Scientist: A binder has to cover exposed nonpolar side chains without stranding the charges and backbone groups among them. That is the problem on this patch of strands and loops in bacterial dTDP-4-dehydrorhamnose 3,5-epimerase.

The target sequence is MKYSRTTIQDAIVITPEVFADSRGYFFESFNYRDFQRIINREIVFCQDNQSLSHKGVVRGLHFQVNPKEQAKLVRCINGSVYDVIVDLRKNSPSYKCWFGILLSSDNKKQLWIPEGCAHGFISLEDNTELLYKTTEFYSPDHERCIIWNDPDLGISWPEYSYIISDKDKNGISFAEWESLGD

The starting minibinder, of 67 residues, is VEDSDAEFVFVGPNFGGKKMSNKEMAKFLKKKYGAEDFDEDFDEDDDEDDEEIFDKLVRLMKYIARR

In silico complex, binder last:
Amino acid sequence: MKYSRTTIQDAIVITPEVFADSRGYFFESFNYRDFQRIINREIVFCQDNQSLSHKGVVRGLHFQVNPKEQAKLVRCINGSVYDVIVDLRKNSPSYKCWFGILLSSDNKKQLWIPEGCAHGFISLEDNTELLYKTTEFYSPDHERCIIWNDPDLGISWPEYSYIISDKDKNGISFAEWESLGD
Amino acid sequence: VEDSDAEFVFVGPNFGGKKMSNKEMAKFLKKKYGAEDFDEDFDEDDDEDDEEIFDKLVRLMKYIARR
Repeated sequence: MKYSRTTIQDAIVITPEVFADSRGYFFESFNYRDFQRIINREIVFCQDNQSLSHKGVVRGLHFQVNPKEQAKLVRCINGSVYDVIVDLRKNSPSYKCWFGILLSSDNKKQLWIPEGCAHGFISLEDNTELLYKTTEFYSPDHERCIIWNDPDLGISWPEYSYIISDKDKNGISFAEWESLGD
Repeated sequence: VEDSDAEFVFVGPNFGGKKMSNKEMAKFLKKKYGAEDFDEDFDEDDDEDDEEIFDKLVRLMKYIARR
């Protein structure tokens, strides 16, 4: 299992070791001992989520606020996404910075997203499936959404005829969220 | 910890809020990740529709991410 730091503090890209032959492949998609060594902390994943999104679907930017903050381990199990995180931790050296990565079933990369980061993506092909583990249960009262195309964040999204839920279209601006003190 | 260009592909923080077209993004990615050897062109004089340009951009991103 290999890993790389990102420009977002404590966010890490993980690449599993894949064993392939003429029959296909095998890899450990999650190994608790290796994972905790990589992130240098003890964690418990309490919820797994899976989504299917068609080409051009945008979801996010989602996060949960204190005391229901979520860290996430995200991978693409079919298709591909352009996956984006934003550091919302006001004391972080990477506060307000964003990081984007292609996650696909082919590259098998995983993104570790610490608590206090917002998460979103665009699906790059039909029938794209994300699977992710979270360290805290879904809490609708603590869920927040920042508008995915916020001009202050300046995220570079591939252009497409986007398909976005009404909830995500009506996310708040980064400036409004910052003023709220959450 | 060893950083490798083959580990991840993308655009770091904060390009000053600049919106890039898919052709501009492709040009940027080719230069940043040394992918000028990618075998598809993003020519300005084509009648390619937006769907075709998007699909080429996705193939470029996959090409970079595999390296």

Colleague: Every structure and binding effect here is computed, not measured. At the start, the binder's first strand and nearby loops lie against target Y82 and C97 to I101. Its first helix meets S156 to E159, and its second reaches K55, L102, L124 and Y160. Each round is compared with the parent sequence, the best design so far.

Scientist: The first round is D5N+P13G. Binder D5, in a loop, has no steady contact, while P13, in the strand, rests on target C97. Is the variant preferred?

Colleague: No, neither is predicted to bind better, so the parent sequence stays. N5 finds no partner, and G13 only grazes target K96, C97, W98 and L153. Binder K19 loses its salt bridge to target E159.

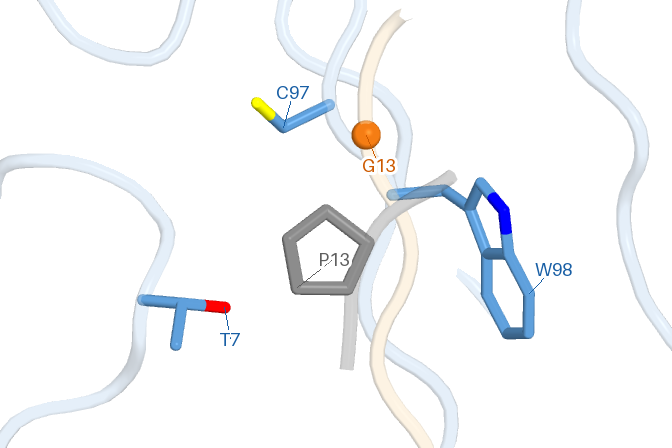
P13G near target T7, C97 and W98, with the old side chain gray, the new one orange and target residues blue. Throughout, dashed lines are the polar contacts of just the one model drawn; only those that persist from model to model count as bonds in the text.

Scientist: In F10L+F54K, the strand's F10 lies on target Y82, and the second helix's F54 on target K55, L124, P158 and Y160. Tighter or looser?

Colleague: Far looser in the prediction, with no reliable pose from which to read contacts. A lysine facing a largely nonpolar patch and target K55 is a plausible cause, but the lost ring at position 10 could matter too.

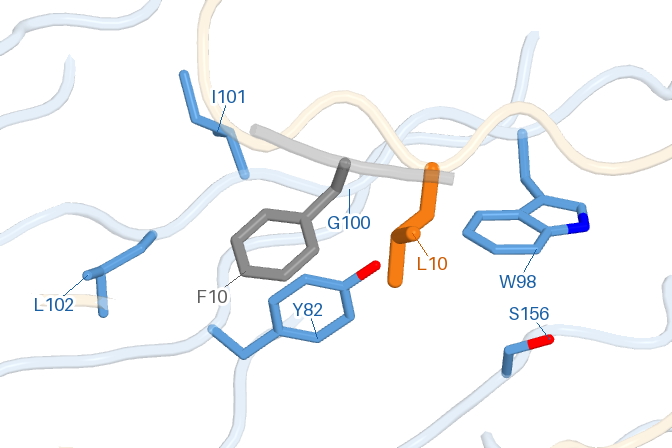
F10L with target Y82, W98, G100, I101, L102 and S156.

Scientist: What does P13G+N14K do to recognition? Binder P13 sits on target C97, and N14, in the following loop, brushes W98.

Colleague: Predicted recognition improves, and this becomes the parent sequence. G13 forms a backbone hydrogen bond with target W98, and K14 lies against C97. Binder V9 also pairs with the backbone of target L102, while F10 moves from Y82 to F99. Glycine has the backbone NH that proline lacks, which may help the strands pair. Yet P13G brings no gain alongside D5N, so neither mutation can take sole credit.

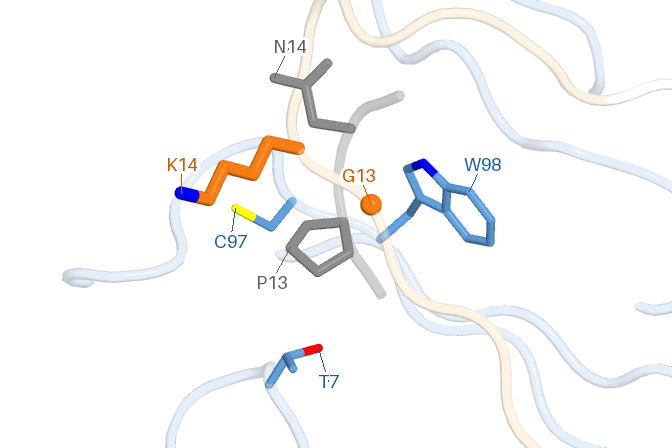
P13G+N14K beside target T7, C97 and W98.

Scientist: G13M changes the glycine now bonded to target W98. What is the consequence?

Colleague: Decline, and a large one by prediction. M13 only skims target C97 and W98, the backbone bond is gone, and binder F8 loses target S4 and V13. Methionine also has an NH, so the likely trouble is its bulk, or the loss of glycine's backbone freedom.

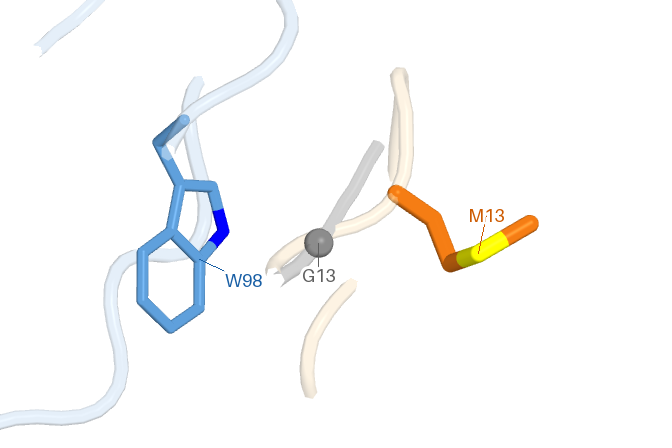
G13M next to target W98.

Scientist: Next is E2F+N22D. Binder E2, in the opening loop, grazes target Y3. N22, in the first helix, touches target P158 and E159 and hydrogen-bonds to the latter's backbone. Is binding preserved?

Colleague: No, predicted binding is greatly reduced. F2 finds no steady partner, and binder V1, D3 and S4 lose their holds on target Y3, R5 and S4. D22 keeps its contacts but brings a negative charge near E159. Either the detached loop or repulsion could be responsible.

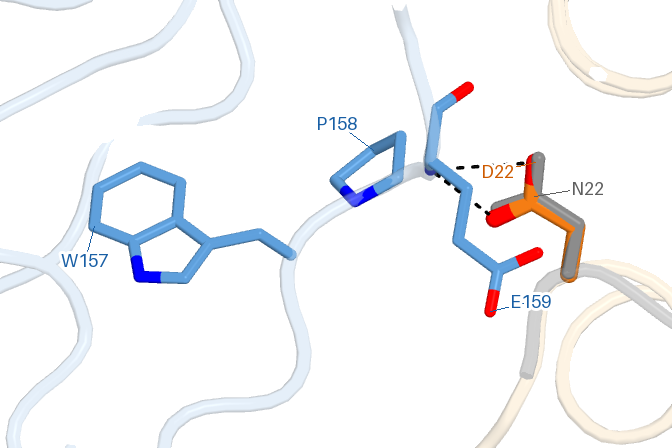
N22D with target W157, P158 and E159.

Scientist: In the parent sequence, loop residue K19 hydrogen-bonds to the backbone of target N149 and touches G154. Does K19P improve or spoil binding?

Colleague: It tends to spoil it in the model. P19 lies on target G154 and I155 but cannot donate that hydrogen bond, and farther away binder F8 loses target S4 and V13. The missing bond or a stiffer loop may be costly in this setting.

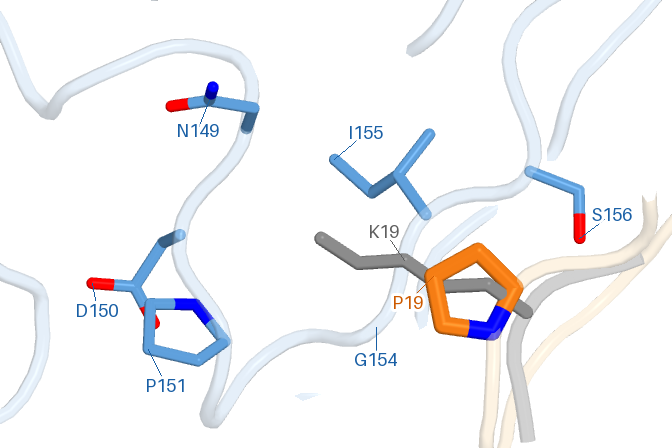
K19P among target N149, D150, P151, G154, I155 and S156.

Scientist: Binder R66, at the end of the second helix, has no steady contact. Would R66E be preferred?

Colleague: No, the two are expected to bind about equally, so R66 stays. E66 comes near the like charge of target D106, perhaps at little cost because a helix end can be well exposed to water.

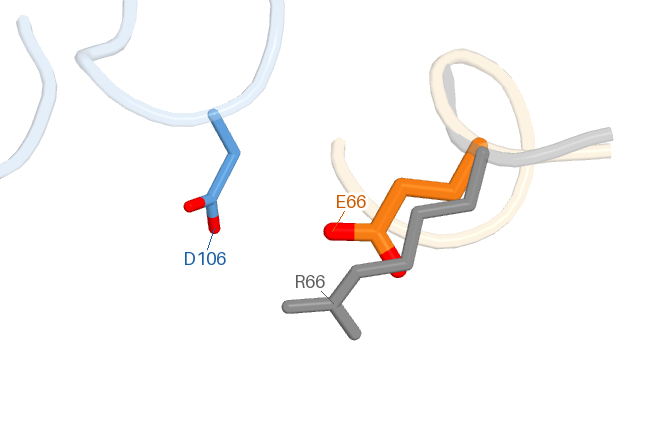
R66E near target D106.

Scientist: D3Y+F15L changes two loop residues. Binder D3 makes a salt bridge with target R5, and F15 rests on K96. Does it bind more tightly or more loosely?

Colleague: More loosely, by prediction. Y3 touches target S4 instead of R5, and L15 has no lasting contact. Both the charge pair and the ring's packing disappear, so I cannot say which matters more.

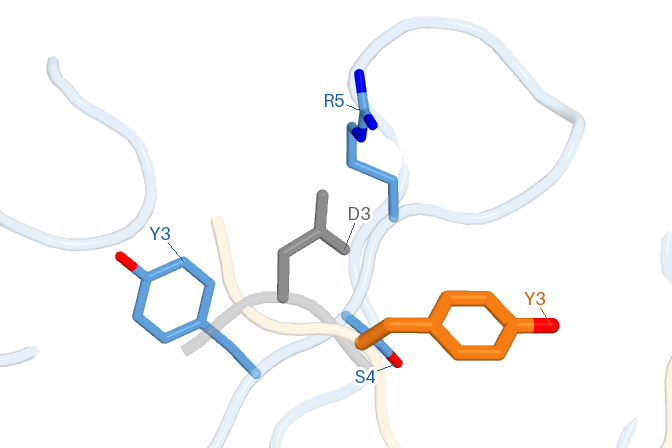
D3Y with target Y3, S4 and R5.

Scientist: How does F54Y+A65G affect recognition? Both are in the second helix, where F54 meets target K55, I122, L124, P158 and Y160, and A65 just reaches L102.

Colleague: Modelled recognition suffers. Y54 keeps target K55, P158 and Y160 but loses I122 and L124, while G65 brushes N107. A hydroxyl may suit that nonpolar patch poorly, though glycine also tends to weaken a helix, and the effects are not separated.

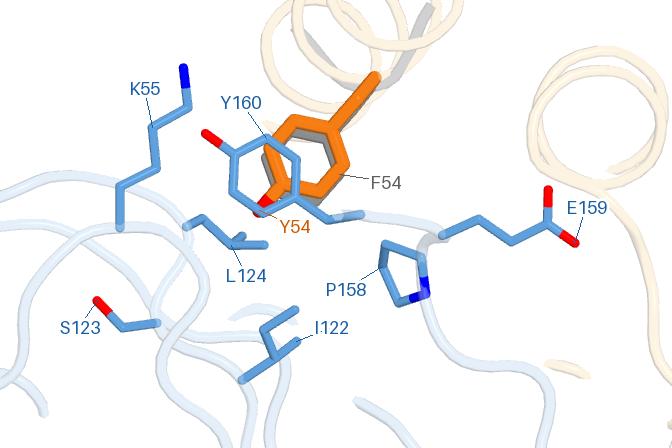
F54Y among target K55, I122, S123, L124, P158, E159 and Y160.

Scientist: Binder G12, in the strand, makes only glancing contact with target W98 and F99. What is the word for G12A?

Colleague: Improvement, as predicted, and it joins P13G+N14K in the parent sequence. A12 settles against target T7. Its methyl probably fills a small gap, and alanine may also steady the strand by restricting the backbone.

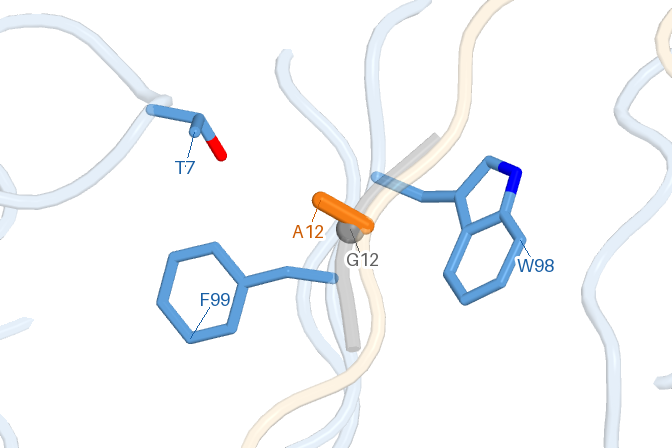
G12A beside target T7, W98 and F99.

Scientist: A65E replaces the helix alanine that skims target L102. Is binding preserved?

Colleague: Yes, predicted binding is essentially unchanged, and A65 stays. E65 touches target L102 and N107 and hydrogen-bonds to N107. The added contacts bring no benefit, possibly because they only repay the cost of taking a carboxylate partly out of water.

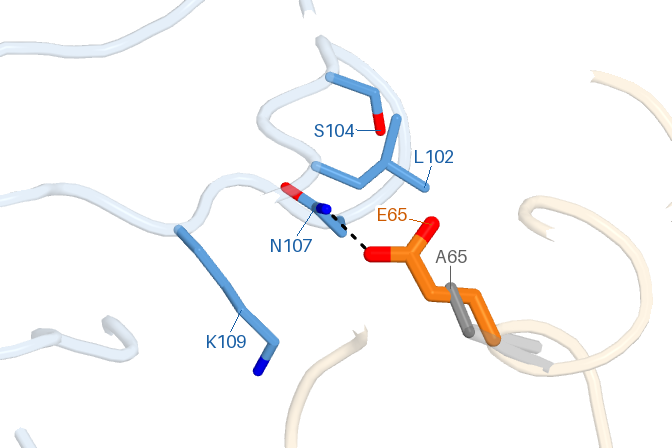
A65E with target L102, S104, N107 and K109.

Scientist: In the current parent sequence, binder R66 forms a salt bridge with target D106. Does R66E improve or spoil binding here?

Colleague: It seems to do neither in the prediction, so it is not kept. E66 again sits near D106. Turning attraction into repulsion makes little difference, which suggests that this bridge contributes little.

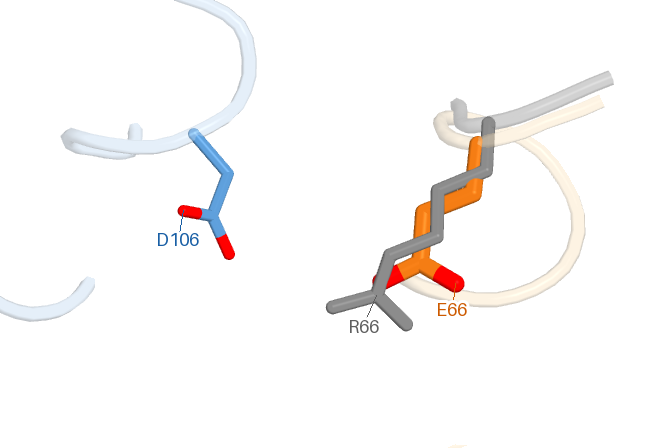
R66E beside target D106.

Scientist: Now N22D comes alone, at the helix residue that touches target P158 and bonds to the backbone of E159. Is it preferred?

Colleague: No, neither has a predicted advantage, and N22 stays. D22 keeps those contacts despite the like charge of E159, although binder K19, M20 and M25 lose some of theirs. This points toward E2F in the earlier decline, with the caveat that the parent sequence has since changed.

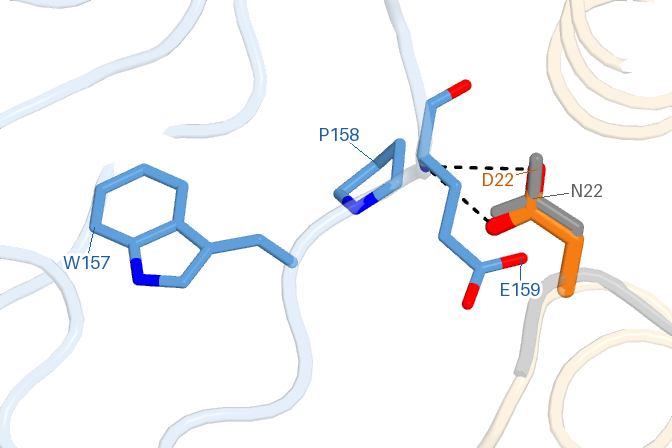
N22D near target W157, P158 and E159.

Scientist: A12S adds a hydroxyl to the strand alanine resting on target T7. Tighter or looser?

Colleague: Looser, the model says. S12 touches target T7 and F99, but binder V9 loses its backbone bond to target L102. Since alanine outperforms both glycine and serine, this spot seems to favor a small nonpolar side chain.

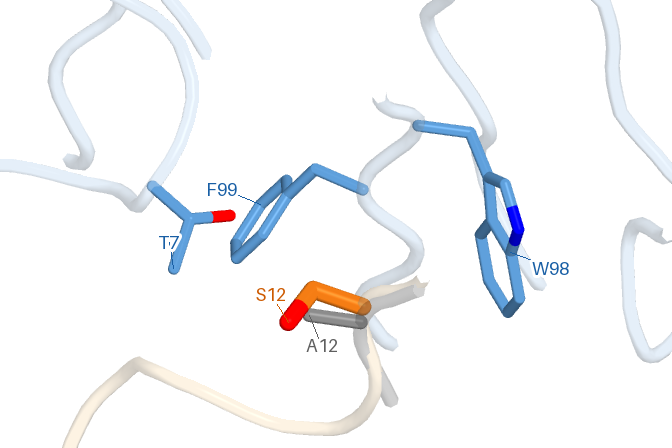
A12S with target T7, W98 and F99.

Scientist: What about recognition with F15P+K19P? In the loop, binder F15 now lies on target K96, D152, L153 and F174, while K19 bonds to the N149 backbone and touches G154.

Colleague: Predicted recognition looks essentially the same, so the parent sequence stays. P15 touches target K96 and C97, and P19 touches G154 and I155. The contacts do not explain why K19P is tolerated now. The second proline or the intervening G12A may alter its setting.

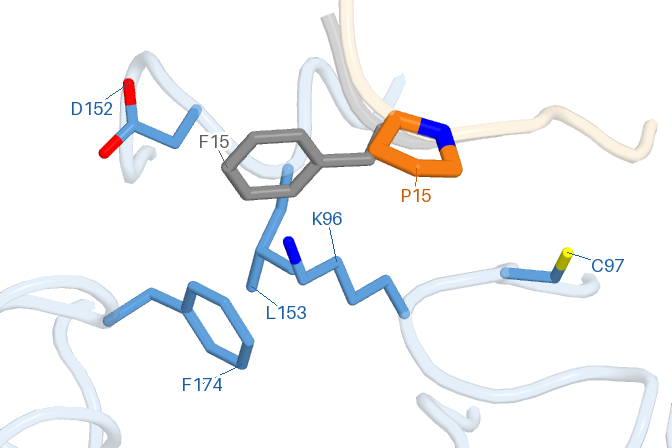
F15P among target K96, C97, D152, L153 and F174.

Scientist: Which design is best overall?

Colleague: The one carrying G12A+P13G+N14K. It is predicted to bind far better than the start, with a confidently modelled interface.

Its sequence is VEDSDAEFVFVAGKFGGKKMSNKEMAKFLKKKYGAEDFDEDFDEDDDEDDEEIFDKLVRLMKYIARR

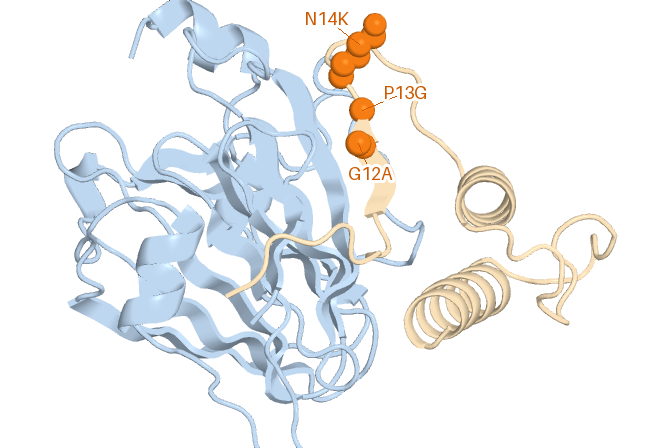
The final complex, with the target pale blue, the binder pale orange and side chains that differ from the start as orange spheres.

Scientist: So what does this target want from a binder?

Colleague: The predictions favor backbone pairing, with binder V9, V11 and G13 bonded to target L102, G100 and W98. Position 12 does best with alanine against target T7, and position 13 with glycine, adopted together with K14. Beside them, binder F8 and F10 cover target I101 and nearby residues. On the second helix, F54 lies on target I122, L124, P158 and Y160, supported by nonpolar L57 and V58, while E51 and D55 pair with target K55.

The predictions argue against bulk at binder position 13 and a hydroxyl at 12. Less certainly, since these come from paired mutations, they discourage polar replacements for F54, shrinking F10, and aromatics at positions 2 and 3. Proline at 19 depends on context, and negative charge at 22, 65 or 66 can be tolerated but offers no predicted gain.